A tryptophan at the end of a positively charged loop marked this site on a bacterial metal-dependent hydrolase. Beside it lay a patch of aromatic, aliphatic and histidine side chains, bordered by helices bearing lysine and arginine. The binder was a nanobody. All structures and outcomes here were computed, and none was measured.

Target sequence: MRTKRRKRLQTTDELKAAVGNWAAKIKARPKQIRVQRMGRKWASCSTNDRITFNSELFTQPYRFQEFVIVHELLHLKIPNHGKLFKSLLSAHLPEWKTITRRAALRLNERHTSSIR

Starting nanobody: QVQLVESGGGVVQPGRSLRLSCAASGFEDDDQLLGWYRQAPGKQRELVARIIIEDGETNYADSVKGRFTISRDNSKNTMYLQMNSLKPEDTAVYYCAALDLLSLEREYGHWGQGTQVTVSS

Predicted complex (target, then binder):
Amino acid sequence: MRTKRRKRLQTTDELKAAVGNWAAKIKARPKQIRVQRMGRKWASCSTNDRITFNSELFTQPYRFQEFVIVHELLHLKIPNHGKLFKSLLSAHLPEWKTITRRAALRLNERHTSSIR
Amino acid sequence: QVQLVESGGGVVQPGRSLRLSCAASGFEDDDQLLGWYRQAPGKQRELVARIIIEDGETNYADSVKGRFTISRDNSKNTMYLQMNSLKPEDTAVYYCAALDLLSLEREYGHWGQGTQVTVSS
């Protein structure tokens, strides 16, 4: 994996292409991909293998977009965040903890740093 | 199940110190972002301090910089907030909070019940 900043995915078509590439590597294919605005989550996976991605994901750095894609594709195979899920996540994205912690700090600052 | 329990609150005079503790249980590993928030009467809940477990990077509200210090012990079970030079405006209920990094949630998912800090003469 390259350490240089990559251009973030900017369209639904680019997102679907990235999902297709990762689906081949992970050997897990969604039945449907949707993109819509979501208030509380970055993505969700239904029991019918539909993955819904938050449209706000297009504003996020490429590495976080990549994490969300891999995370949701793994849920097609593994329904929980147990040891197997984390082992496969680490195998595909060894830096996922750094990626997610940076993203959480950005999101929390946007949602919790203002007076509410 | 994740549980967060604050302790160490009380009534103190201005200029004195308190140390708050947050006992965290139910974590299987270190997949959490931890922080302290406070809510004064009639005000919105606000960030006080937070710590990134892996690298120890800290972040503070401007109103507490130089006076408050967030830390963890090496066992990863307890987070602390050392509050020095307390002022009446620090009077609030103090909460610890955790964000589960794998939930894809965009807000803190776990909150303690809070501990009261009152600074008055």

Numbering ran sequentially along each chain, not by an antibody scheme. In the starting model, binder L104 made a backbone hydrogen bond with that tryptophan, target W42. Each mutant was built on and compared with the reference, meaning the best design up to that point.

## Mutant 1: larger CDR3 side chains

L101Y+S103I+Y108W was less likely to bind than the start, by the model. Y101 kept target T100 but exchanged R101 for A104, I103 found no stable partner, and W108 added a hydrogen bond to target N108. Binder L33 and L102 lost their packing on target A104 and F67, respectively, so the added bulk may have disturbed the fit.

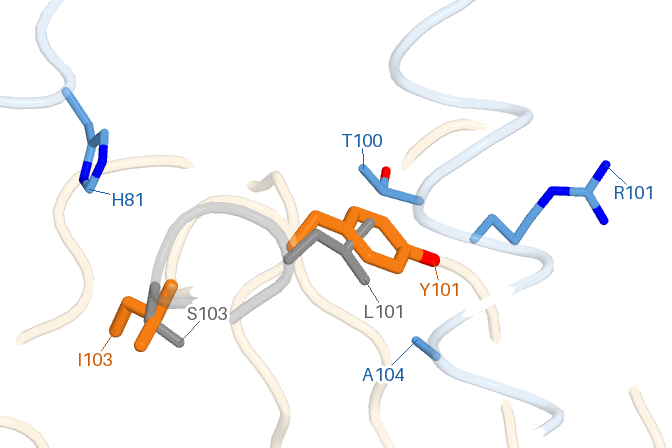
L101Y and S103I near target H81, T100, R101 and A104, with old side chains gray, new ones orange and target residues blue. The close-ups each come from a single predicted structure, whose polar contacts are dashed; only those that persist from model to model count as bonds in the text.

## Mutant 2: positions 101, 105 and 108

L101D+E105W+Y108Q brought a large predicted loss. The original residues had rested against target T100, R101, K41 and N108. The mutant could not be placed reliably, leaving no new contacts to interpret.

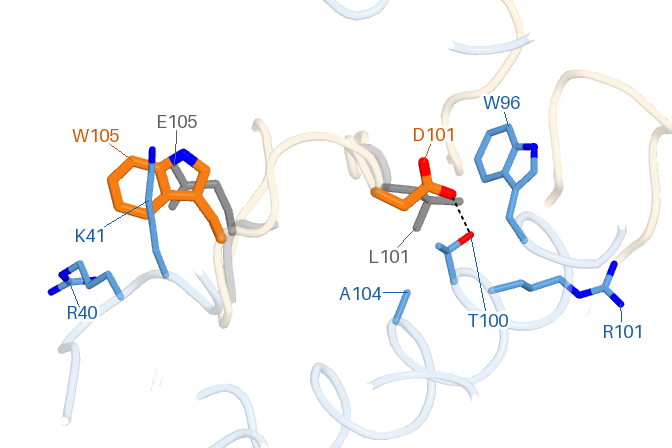
L101D and E105W with target R40, K41, T100 and R101.

## Mutant 3: added positive charge

D29R+L104K was predicted to be damaging. R29 gave up the salt bridge to target K86. K104 paired with target E72 but lost the leucine's contacts with F67 and V68, probably a poor trade in partly hydrophobic surroundings.

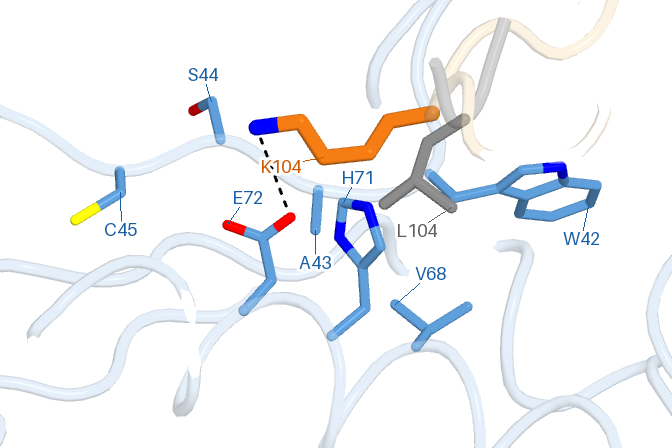
L104K among target W42, A43, V68, H71 and E72.

## Mutant 4: positions 55 and 109

D55T+G109D gave a predicted gain and became the reference. T55 leaned on target R101, where the aspartate had made no lasting contact, while position 109 stayed off the interface. Binder E54 gained a salt bridge to target K97, and binder R50 and Y108 reached target L107, so some benefit may have been indirect.

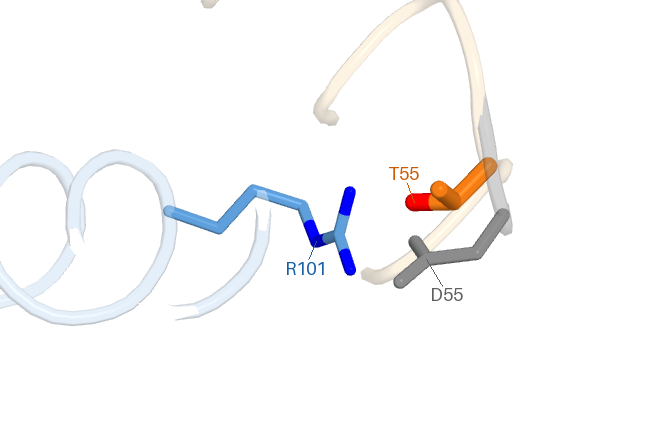
D55T beside target R101, with the old binder overlaid on the new pose.

## Mutant 5: positions 54, 105 and 106

E54D+E105S+R106M was predicted to be advantageous and was carried forward. D54 kept the salt bridge to target R101 but not K97, and S105 dropped those the glutamate had made in the reference with target R40 and K41. M106 lost target M38 and E56, yet preserved the backbone bond to R40 and the packing along R40, K41 and W42. These losses did not explain the gain, though the arginine's charge appeared dispensable.

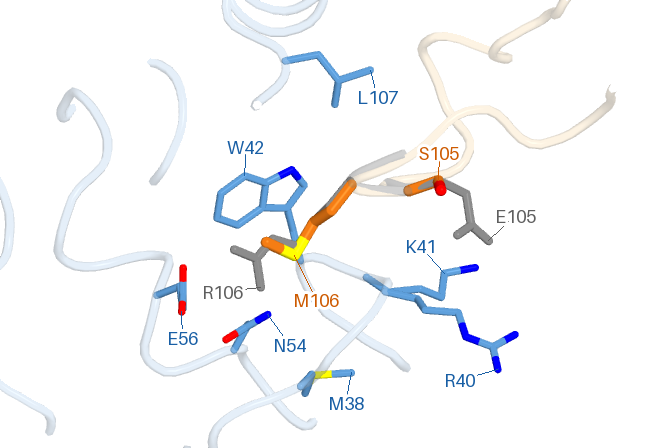
R106M and E105S near target M38, R40, K41, W42 and E56.

## Mutant 6: positions 50, 52 and 101

The model made R50L+I52T+L101D less likely to bind. L50 still touched target L105 but no longer hydrogen-bonded to its backbone, and T52 lost most of the isoleucine's contact with target R101 and L105. D101 stayed against target T100. A looser hold by CDR2 on this helix was a plausible cause.

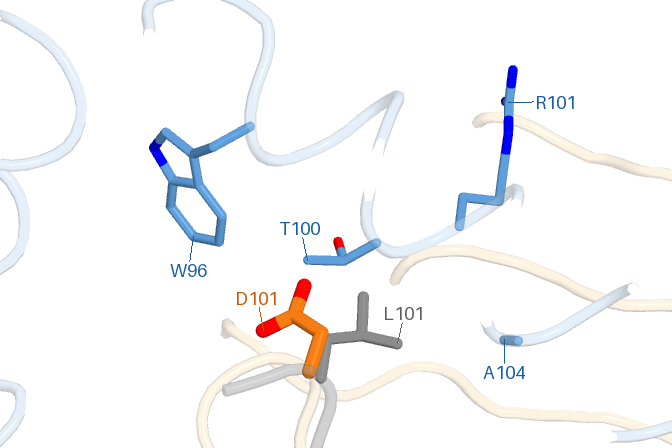
L101D beside target W96, T100, R101 and A104.

## Mutant 7: positions 31 and 104

D31N+L104Y produced a predicted loss. Neutral N31 could not keep the salt bridges to target K86 and K97. Y104 hydrogen-bonded to target E72 but lost the backbone bond with W42, and neighboring backbone bonds went too, suggesting that the ring displaced CDR3.

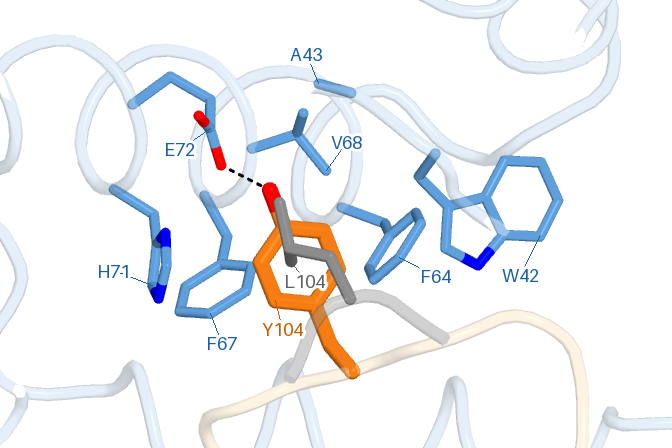
L104Y among target W42, F67, V68, H71 and E72.

## Mutant 8: positions 31 and 52

D31G+I52M was predicted to be damaging. Glycine removed the carboxylate that had paired with target K86 and K97, and M52 reached target R101 but not L105. Binder D30 picked up target K86, apparently without making up the difference.

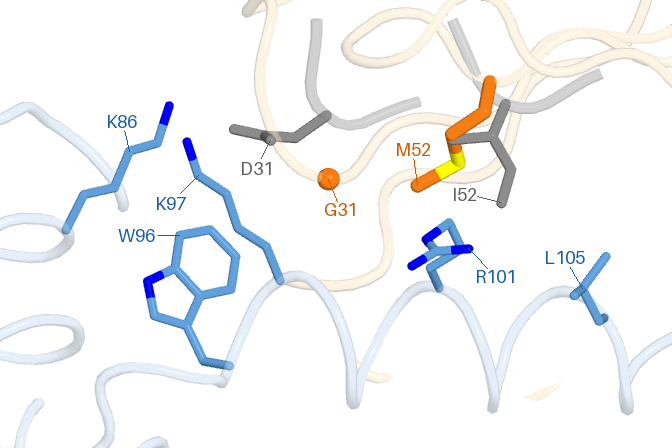
I52M and D31G with target K86, K97, R101 and L105.

## Mutant 9: positions 105, 106 and 108

S105E+M106I+Y108F was far less likely to bind, by the model. E105 regained salt bridges to target R40 and K41, and I106 kept the methionine's contacts. However, F108 left target L107, and binder D54 and E107 lost their salt bridges. Those losses may have outweighed the restored charge pairs.

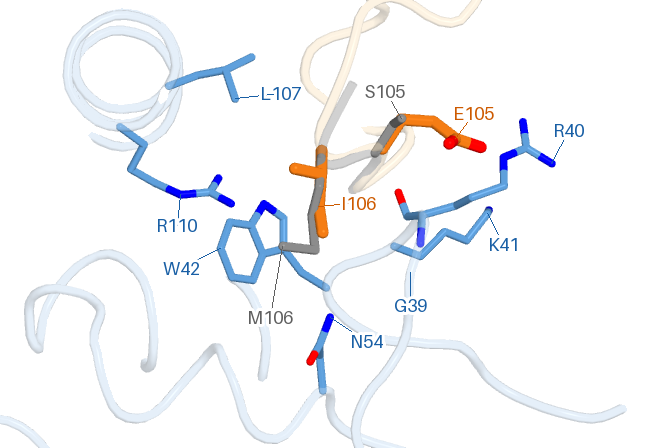
M106I and S105E beside target R40, K41 and W42.

## Mutant 10: proline and glycine

A large predicted loss followed M106P+E107G. Proline, which has no amide hydrogen to donate, lost the backbone bond to target R40 and touched only W42. G107 also surrendered a salt bridge to target R40, so both mutations may have loosened the hold on that loop.

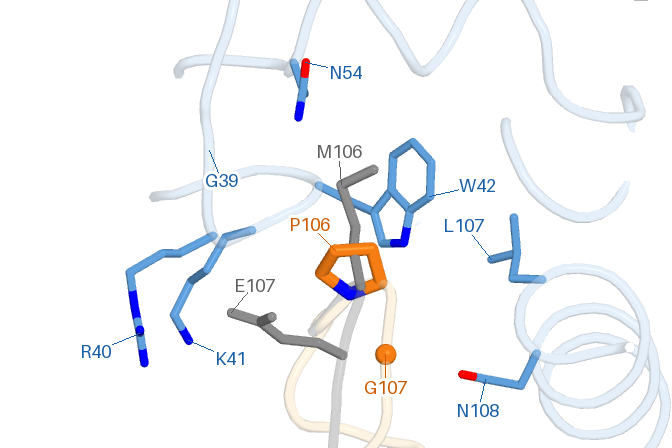
M106P and E107G near target R40, K41, W42 and N108.

## Mutant 11: positions 31 and 108

D31S+Y108H was predicted to be severely damaging. S31 no longer engaged target K86 or K97, and H108 came away from target L107. Separate parts of the interface lost contact at once, and their shares of the cost could not be distinguished.

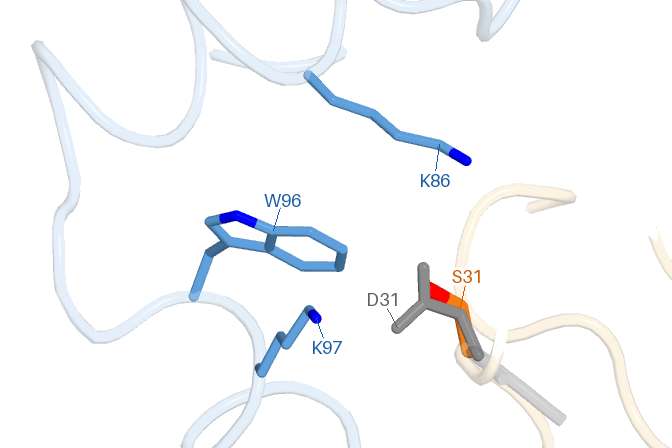
D31S near target K86, W96 and K97.

## Mutant 12: positions 52, 99 and 107

I52L+L99K+E107G was more likely to bind, by the model, and became the reference. L52 retained target R101 and L105, whereas K99 left target A104 and G107 lost the salt bridge to target R40. The contacts offered no clear reason for the gain. Since E107G was accommodated here, proline became the likelier culprit in mutant 10.

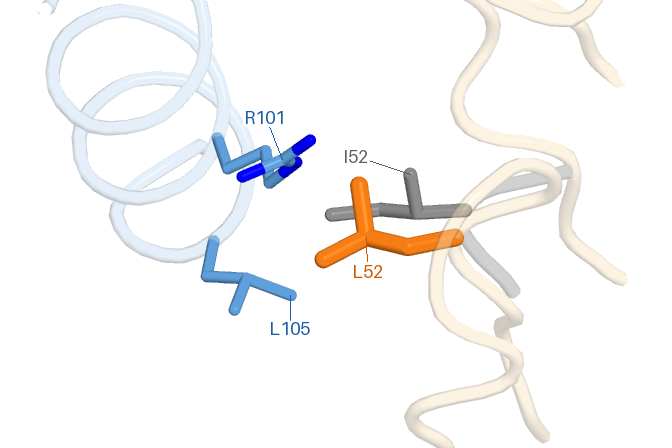
I52L beside target R101 and L105.

## Mutant 13: positions 54, 106 and 108

D54E+M106R+Y108F came out as a predicted loss. E54 added a salt bridge to target K97, and R106 recovered target M38 and E56. F108 kept target L107 but lost T112, which the tyrosine had reached in the new reference. The missing hydroxyl may have mattered more than the extra charge pairs.

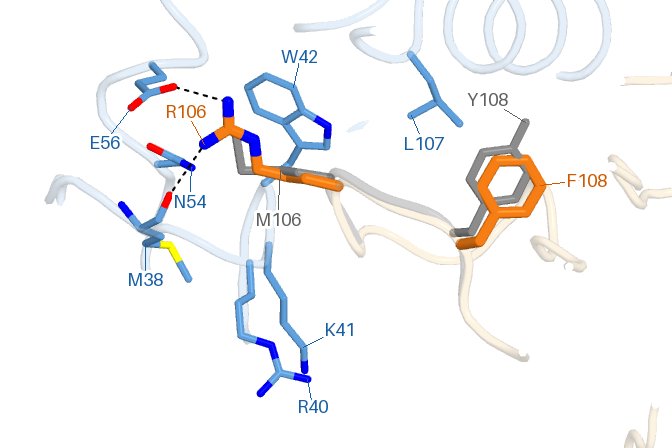
M106R and Y108F with target M38, R40, W42, E56 and L107.

## Mutant 14: positions 54, 105 and 108

The model rated D54E+S105I+Y108T much less likely to bind. E54 still paired with target R101, and I105 settled against target K41. T108, presumably too short, reached neither target L107 nor T112, and binder T55 slipped off target R101.

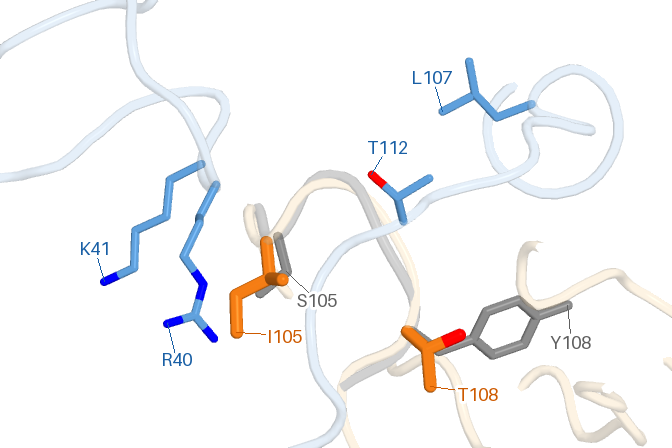
S105I and Y108T near target R40, K41, L107 and T112.

## Mutant 15: two tryptophans and a glutamate

D54W+L101E+M106W led to a large predicted loss. W54 replaced its salt bridge to target R101 with packing, E101 paired with that arginine instead, and W106 spread onto target G39 and L107. The binder shifted, and its L33, R50 and T55 lost contacts along the target helix, perhaps to make room for the large rings.

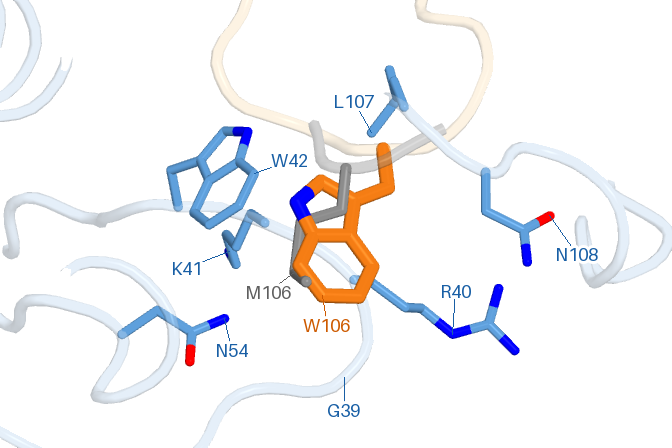
M106W among target G39, R40, K41, W42 and L107.

## Mutant 16: positions 32, 33 and 106

Q32R+L33V+M106P was predicted to be damaging. Position 32 remained unengaged, and V33 kept target A104. P106 still lay along target R40, K41 and W42 but lacked the backbone bond to R40, again suggesting that this bond mattered.

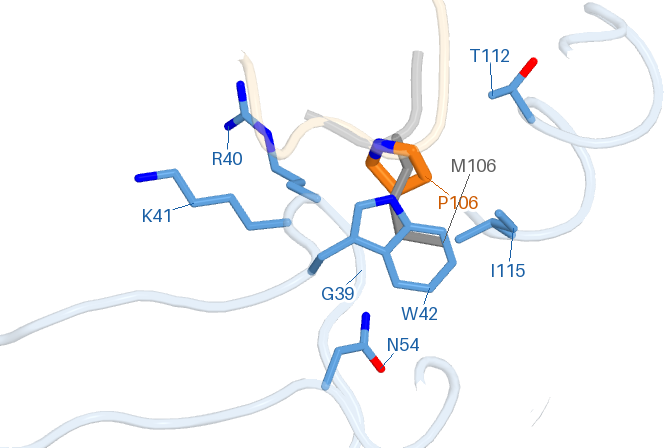
M106P beside target R40, K41 and W42.

## Mutant 17: the same positions, other residues

Q32K+L33M+M106R was predicted to be tolerated, with essentially no change, and the reference stood. K32 found no regular partner, and M33 held target A104. R106 kept the backbone bond to target R40 and added M38 and E56, without evident benefit.

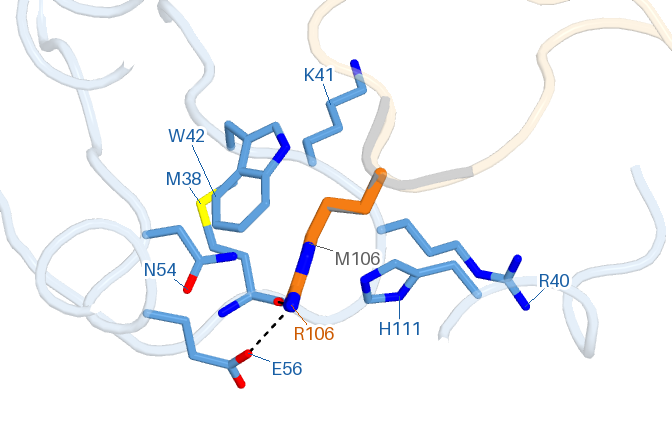
M106R near target M38, R40, K41, W42 and E56.

## The resulting design

Mutant 12 was the best overall, with a confidently modelled interface and a large predicted gain over the start. It carried I52L+E54D+D55T+L99K+E105S+R106M+E107G+G109D.

Final nanobody: QVQLVESGGGVVQPGRSLRLSCAASGFEDDDQLLGWYRQAPGKQRELVARILIDTGETNYADSVKGRFTISRDNSKNTMYLQMNSLKPEDTAVYYCAAKDLLSLSMGYDHWGQGTQVTVSS

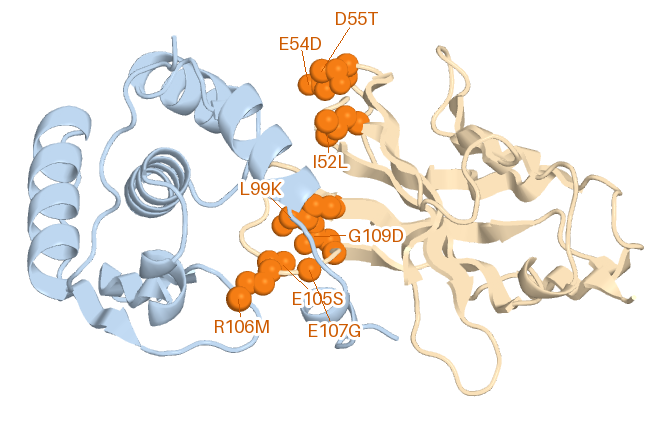
The final complex, with the target pale blue, the binder pale orange and side chains that differ from the start as orange spheres.

## What the predictions favored

Mutations always came in groups, so preferences at single positions remained inferences. At the center, the predictions favored leucine at binder 104, bonded to the backbone of target W42 and packed against F67 and V68. Binder L102, never varied, covered target F67, H81 and W96. Position 106 suited a flexible methionine or arginine that left its backbone free to bond with target R40.

Around that center, the favored designs kept binder D31 against target K86 and K97, and binder Y108 against target L107. Every mutant replacing either fared worse, as did every one replacing binder L101. In CDR2, the preferred arrangement was R50, a branched hydrophobic residue at 52, an acid at 54 and T55, gathered around target R101 and L105.

The predictions argued against proline at binder 106, lysine or tyrosine at 104, and bulk that moved the binder. Extra salt bridges were no reliable route to a predicted gain, particularly when packing or a backbone hydrogen bond was lost along the way.